Engineer: What is the most distinctive residue at this site?

Analyst: A tyrosine on a target loop, with several binder side chains gathered around it. The target is a DUF2384 domain-containing protein from the Bacteroidota/Chlorobiota group. All the structures and binding outcomes here come from computation, not measurement.

Engineer: The target sequence is: MNYASWDLSTAAAKISKGLPLRILTDIQKRLELSNTELAEAISIPVRTLARRRNEKRLSPTESERAWRIARLIDRAAEVLGGEEKARKWMKGPNYALGNVSPIEMAKTEPGTEIVEQLLGQIEHGIPV

The starting minibinder, 63 residues long, is: MKTLKQKVKEEYDKVYNIMKKRGYTEKQYKFHAWNMAFQLAFKWGATDEELKALYEKVKKYAN

Modelled complex:
Amino acid sequence: MNYASWDLSTAAAKISKGLPLRILTDIQKRLELSNTELAEAISIPVRTLARRRNEKRLSPTESERAWRIARLIDRAAEVLGGEEKARKWMKGPNYALGNVSPIEMAKTEPGTEIVEQLLGQIEHGIPV
Amino acid sequence: MKTLKQKVKEEYDKVYNIMKKRGYTEKQYKFHAWNMAFQLAFKWGATDEELKALYEKVKKYAN
Repeated sequence: MNYASWDLSTAAAKISKGLPLRILTDIQKRLELSNTELAEAISIPVRTLARRRNEKRLSPTESERAWRIARLIDRAAEVLGGEEKARKWMKGPNYALGNVSPIEMAKTEPGTEIVEQLLGQIEHGIPV
Repeated sequence: MKTLKQKVKEEYDKVYNIMKKRGYTEKQYKFHAWNMAFQLAFKWGATDEELKALYEKVKKYAN
């Protein structure tokens, strides 16, 4: 599923119902994350992540965090032209972001917006 | 087919000249030029070693 293609009303509705656990598996596989790294990326304790694997859906709060990461991965893959390129970009330190990684920046919604803007600059022209 | 070094140089020169026309300082021209080359190098399939070299160029002119 392409998470970046959801319009905001669709995303809000799906997040409010709780997203299926598959979104976590997708994120983990696409970025090649350990369980510890995945838990950190979506801001939940590792124990909570382990417990969720026995359930069908994430909470709405967890779903919103997971959706932020997943849509950035989708956008990065589209802009940079591939999954491996997106993975390297998402995980590596970046001076355009104050020397933190895009995945680190995406821990907050304002940080996610900064990463989205950077991807737009890469896609369409010169970053400022 | 252009090499990575050729693509980097072309992007660097493009951004440098644009920023120079906009009245930025010399350090700012270099930072923005290296930074854009670094970001696009991911798109161009640069190796980890090439990305590290570009990262160090950007770092030199950061702040």

How do they fit together?

Analyst: That tyrosine is target Tyr95, met by binder Phe31 on helix 2 and Tyr55, Val58, Lys59 and Ala62 on helix 3. Binder Gln39 hydrogen-bonds to target Trp89 and Asn94, while binder Phe42 lies against target Leu80, Lys88 and Trp89. Binder Asp48 forms a salt bridge with that same lysine.

Engineer: Call the best design so far the parent sequence, and compare each new one with it. What does F38L do?

Analyst: Computed binding goes down sharply, and the binder cannot be placed reliably. Binder Phe38, on helix 2, only grazes target Pro93 and Asn94, so its contacts don't explain the loss. The ring may support the binder's own fold.

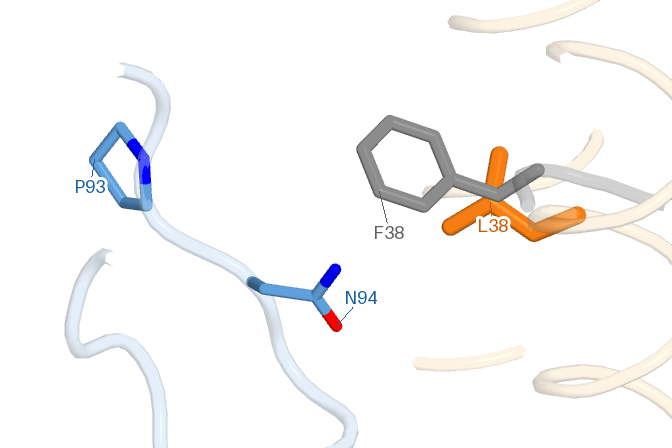
F38L near target Pro93 and Asn94, with the old side chain gray, the new one orange and target residues blue. Here and below, any dashes link polar atoms that lie close in one sampled model; some don't hold up in repeat predictions, and the text doesn't count them.

Engineer: And F31Y with Q39R?

Analyst: That is a far poorer predicted binder, again with an uncertain placement. In the parent sequence, Phe31 rests on target Tyr95, and Gln39 makes its hydrogen bonds while lying against target Leu118 and Ile122. A long, charged arginine may not suit that partly greasy spot, though the added hydroxyl at 31 could also be responsible.

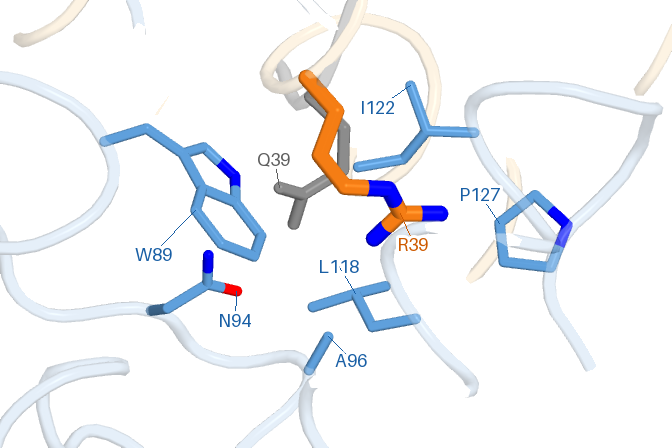
Q39R, laid onto the earlier design's pose, with target Trp89, Asn94, Leu118 and Ile122.

Engineer: How about F38I and G45Q?

Analyst: The pair is predicted to impair binding severely, and no dependable complex emerges. Binder Gly45 sits in the loop between helices 2 and 3, just brushing target Lys85. Glycine permits backbone angles that other residues resist, but this design also loses the Phe38 ring, which could be enough to explain it.

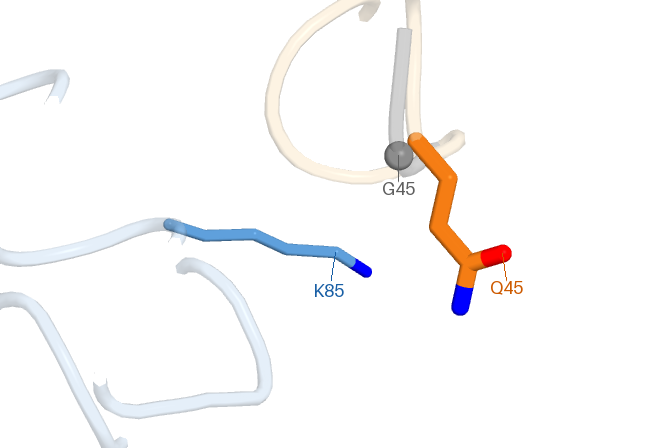
G45Q beside target Lys85.

Engineer: What happens with Y55H and A62G?

Analyst: Computed binding goes up, and this becomes the parent sequence. Binder Tyr55 lies against target Pro93 and Tyr95 and hydrogen-bonds to Asn99. His55 gives up that bond, keeps the other contacts, adds Asn94 and bonds to the Tyr95 backbone. Gly62 trades alanine's contact with Tyr95 for a hydrogen bond from its own backbone, and binder Met36 now reaches target Ile126. Smaller residues may let helix 3 settle against the loop, though neither swap can be credited alone.

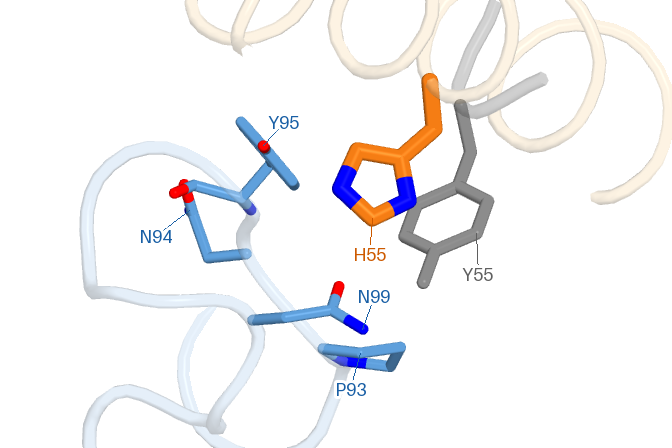
Y55H with target Pro93, Asn94, Tyr95 and Asn99.

Engineer: And L40K, on helix 2?

Analyst: It is superior by the score, so Lys40 is carried forward. In the parent sequence, Leu40 makes only glancing contact with target Ile122, whereas lysine lies against it. Its long hydrocarbon stem can presumably cover the isoleucine while the charged tip stays in water.

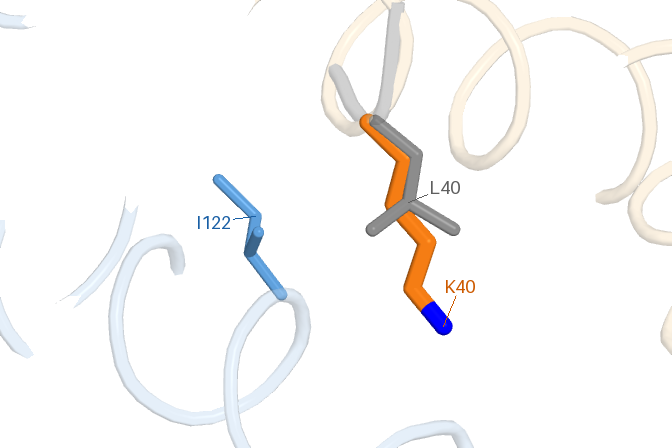
L40K next to target Ile122.

Engineer: What about Q39N?

Analyst: This design is a poorer predicted binder. Asparagine keeps glutamine's hydrogen bonds and both nonpolar partners, but elsewhere binder Met36 loses target Ile126 and binder Gly62 loses its bond to Tyr95. Holding the same partners with a side chain one carbon shorter may shift the binder.

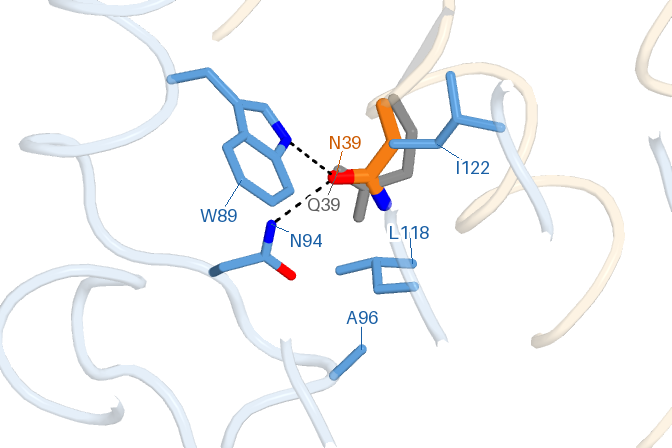
Q39N among target Trp89, Asn94, Leu118 and Ile122.

Engineer: How does F42L with L51V fare?

Analyst: Computed binding falls steeply, and the binder's position becomes uncertain. Phe42 spans target Leu80, Lys88 and Trp89, a surface that leucine probably covers less well than a broad ring. Binder Leu51, on helix 3, hardly meets Lys88, but shrinking it could disturb the binder's core, so the cause stays open.

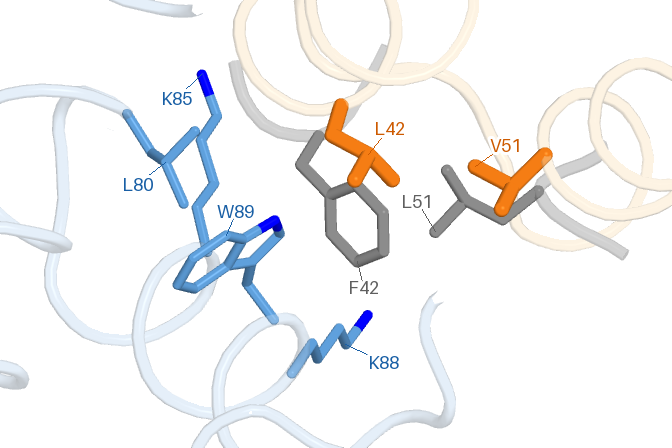
F42L and L51V with target Leu80, Lys85, Lys88 and Trp89.

Engineer: And M36F with L51I?

Analyst: Predicted binding is essentially unchanged, and the parent sequence stays. Met36, on helix 2, touches target Gln121, Ile122 and Ile126; phenylalanine keeps all but Ile122. Ile51 loses leucine's faint contact with target Lys88. Both positions seem to tolerate these hydrophobic replacements, unless their effects cancel.

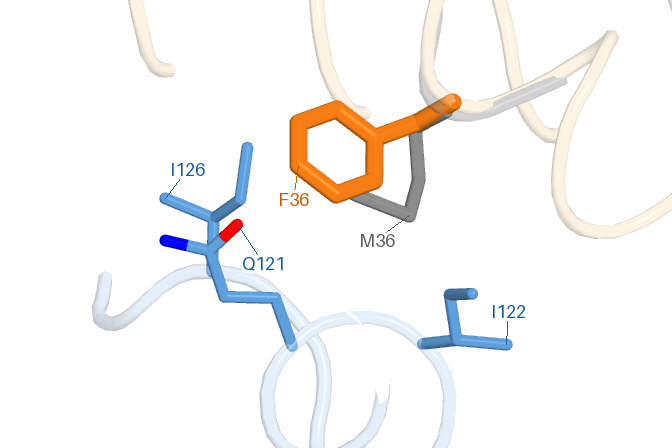
M36F with target Gln121, Ile122 and Ile126.

Engineer: What comes of R22D and F42Y?

Analyst: They give a much poorer predicted binder. Binder Arg22, on helix 1, hydrogen-bonds to the backbone of target Pro127 and Val128 and leans on Val128. Aspartate, short and unable to donate those bonds, makes no lasting contact. Tyr42 keeps phenylalanine's partners, so the visible loss is at 22, although the new hydroxyl may carry its own cost.

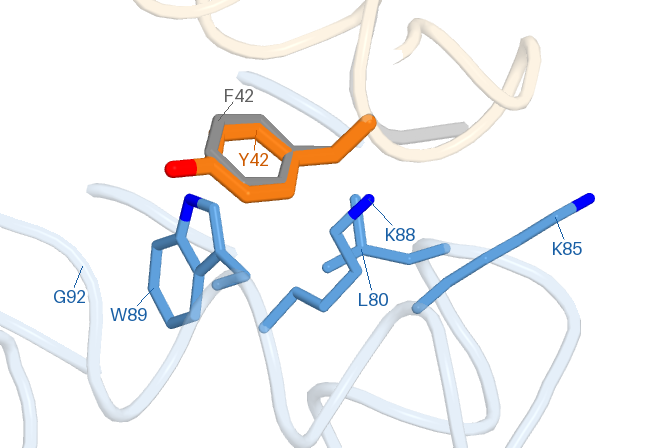
F42Y with target Leu80, Lys88 and Trp89.

Engineer: What does V15W do?

Analyst: It is predicted to impair binding. Binder Val15, on helix 1, rests against target Ile126. Tryptophan reaches Gly125 and Pro127 as well, but binder Met36 loses Ile126. The bulky ring may crowd out a neighbor, so touching more of the target need not help.

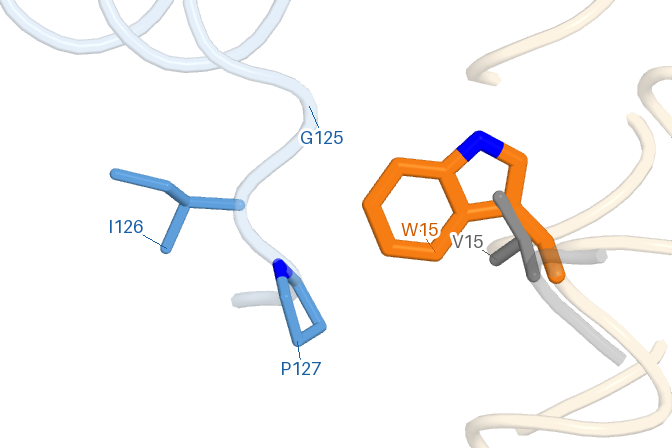
V15W against target Gly125, Ile126 and Pro127.

Engineer: And M19D with D48E?

Analyst: That design is inferior by the score. Binder Met19, on helix 1, skims target Ile126, and aspartate loses even that. Glu48, on helix 3, keeps the negative charge of Asp48 but not its salt bridge to target Lys88, suggesting that length matters too. Either loss could account for the result.

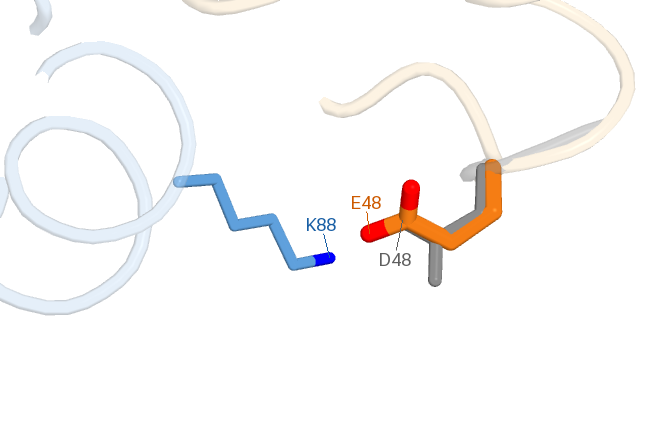
D48E near target Lys88.

Engineer: How about M19I and V58A?

Analyst: Computed binding goes down. Ile19 makes fuller contact with target Ile126 than methionine does, but Ala58 scarcely reaches target Tyr95, where valine sits snugly. Uncovering the tyrosine may outweigh any gain at 19, though the swaps aren't separated.

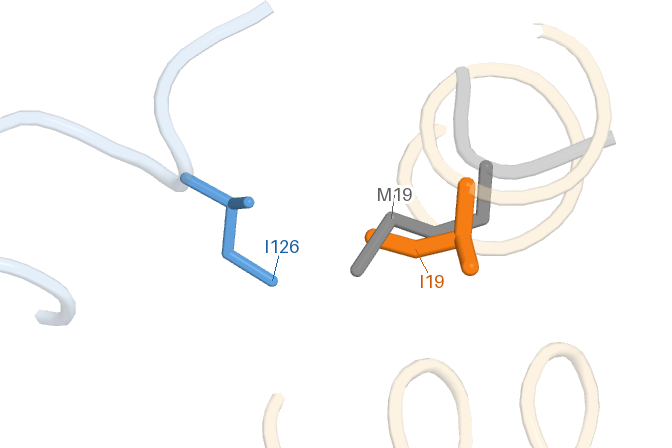
M19I beside target Ile126.

Engineer: What about R22L with F38S?

Analyst: It is far inferior by the score. Leu22 loses arginine's hold on target Pro127 and Val128, and Ser38 loses phenylalanine's light touch on Pro93 and Asn94. The interface also rearranges. Binder Asn35, Lys40 and Phe42 gain contacts, while Phe31, Met36 and Gln39 let go of target Tyr95, Ile126 and Leu118, respectively. Both swaps could contribute.

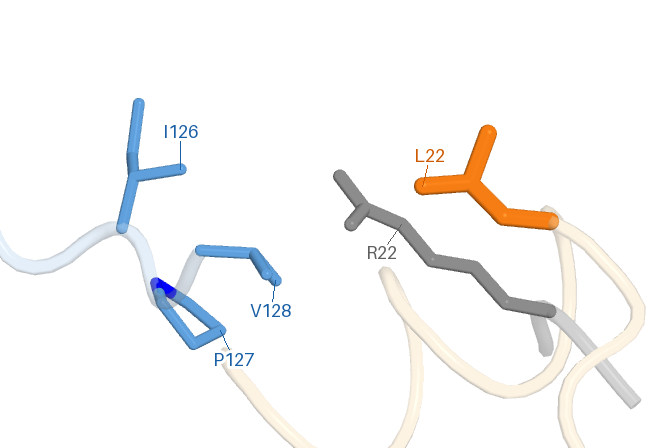
R22L with target Ile126, Pro127 and Val128.

Engineer: And M19Y with A33G?

Analyst: This is a better predicted binder, and it takes over as the parent sequence. Tyr19 lies against target Ile126, which methionine only skims, and a broad ring plausibly covers that nonpolar side chain well. Binder position 33, on helix 2, has no lasting target contact as alanine or glycine. Any effect there is probably indirect, and the gain belongs to the pair.

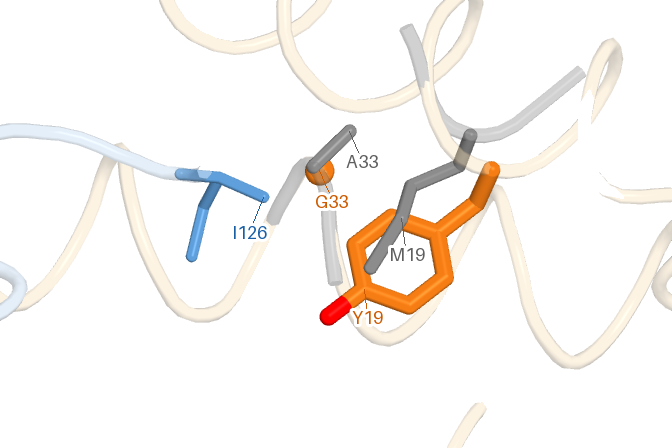
M19Y and A33G, with target Ile126.

Engineer: What happens with Y19M and Q39N?

Analyst: Together they are predicted to impair binding. Going back to methionine loses the contact with target Ile126. Asn39 keeps the hydrogen bonds but no longer reaches target Leu118, and binder Met36 slips off Ile122. Since Q39N alone is unfavorable in an earlier design, this doesn't isolate the value of Tyr19.

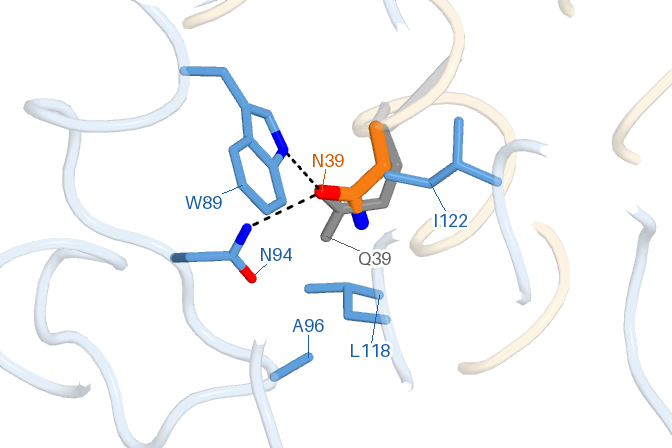
Q39N with target Trp89, Asn94, Leu118 and Ile122.

Engineer: And E11K with Q39N?

Analyst: Computed binding drops. Binder Glu11, on helix 1, has no regular target partner, while lysine bonds to the backbone of target Gly125. But Asn39 loses target Leu118, binder Arg22 loses its bond to Pro127, Tyr19 moves from Ile126 to Pro127, and Met36 from Ile122 to Gly125. The new contacts, including one from binder Lys40 to the Ile122 backbone, apparently don't compensate.

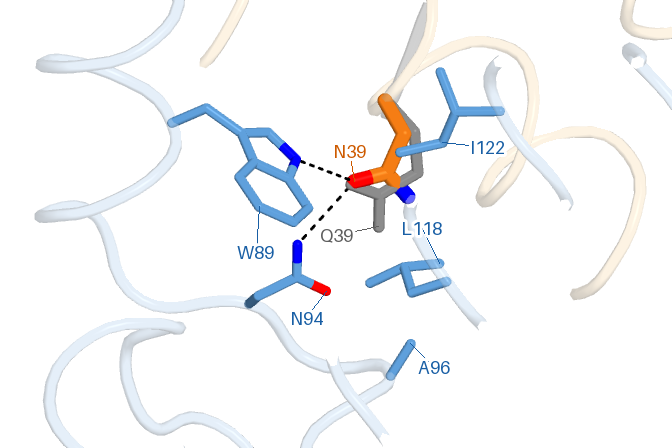
Q39N shown against target Trp89, Asn94, Leu118 and Ile122.

Engineer: How does N35S with Q39N compare?

Analyst: It is about level by the score, so the parent sequence stands. Binder position 35, on helix 2, just brushes target Ala96 either way, and Asn39 keeps all of glutamine's partners. Binder His55 and Gly62 lose their hydrogen bonds to target Tyr95, and His55 leaves Asn94. Serine may offset the shorter amide, but the contacts don't show how.

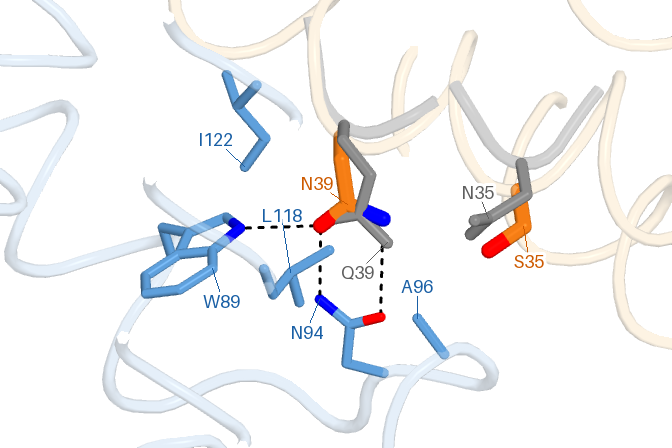
Q39N and N35S with target Trp89, Asn94, Ala96, Leu118 and Ile122.

Engineer: What does G45F do?

Analyst: Computed binding goes down a long way. Phenylalanine lies against target Lys85, which glycine hardly touches, so lost contact here isn't the explanation. The binder's loop probably needs glycine's backbone freedom or small size, which also fits the design containing G45Q.

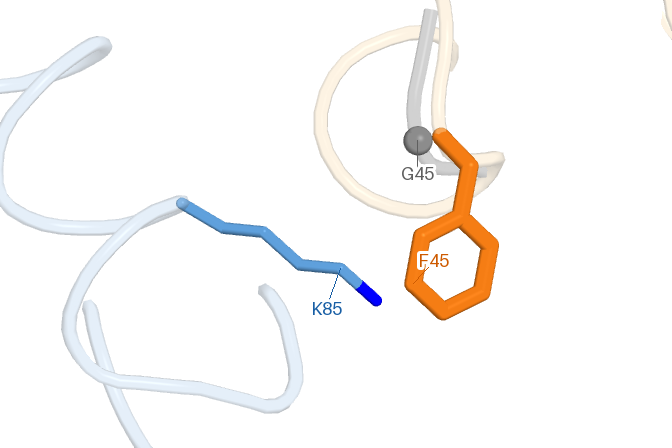
G45F against target Lys85.

Engineer: And R22N?

Analyst: It makes a poorer predicted binder. In this parent sequence, Arg22 hydrogen-bonds to the backbone of target Pro127, while asparagine holds no lasting contact. Like aspartate and leucine, it probably lacks the reach to make that bond.

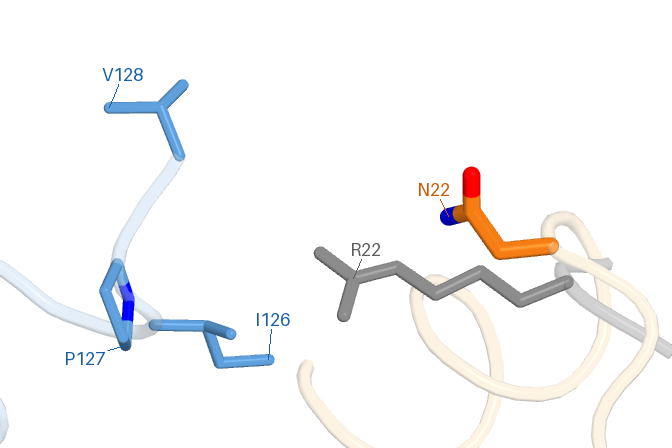
R22N near target Ile126, Pro127 and Val128.

Engineer: Which design comes out best overall?

Analyst: The one carrying M19Y, A33G, L40K, Y55H and A62G. It is a far better predicted binder than the start, with a confidently modelled interface. Its sequence is: MKTLKQKVKEEYDKVYNIYKKRGYTEKQYKFHGWNMAFQKAFKWGATDEELKALHEKVKKYGN

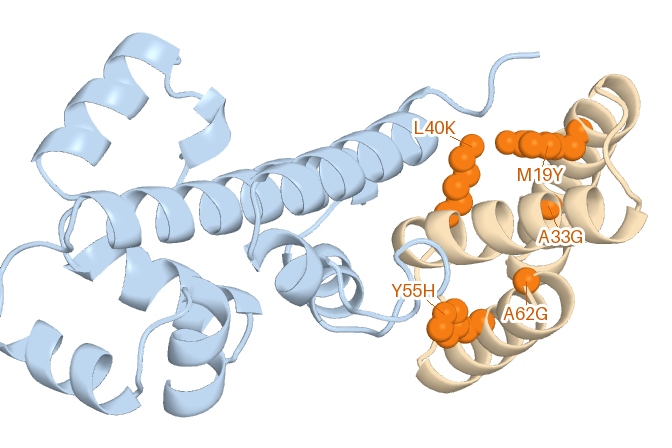
The whole final complex, with the target pale blue, the binder pale orange and side chains that differ from the start as orange spheres.

Engineer: So what does this target want from a binder?

Analyst: The predictions favor surrounding target Tyr95 with binder Phe31, Val58 and Lys59, plus the compact His55 and Gly62 pair for hydrogen bonds. In the center, they favor glutamine at 39, whose amide reaches target Trp89 and Asn94 while it lies against Leu118 and Ile122, with the stem of binder Lys40 also covering Ile122. Binder Phe42 supplies a ring for target Leu80, Lys88 and Trp89, helped by Lys43 against Leu80 and Asp48 paired with Lys88.

At the far end of the target chain, they favor nonpolar cover for Ile126 from binder Val15, Ile18, Tyr19 and Met36, and a long hydrogen-bond donor, Arg22, for the Pro127 backbone.

They disfavor tryptophan at 15, shorter residues at 22 and, in most designs, asparagine at 39. Shrinking Val58, lengthening Asp48 and changing Phe42 are also suspect, though each appears only alongside another swap. Above all, the predictions favor keeping binder Phe38 and Gly45, even though both make so little contact with the target.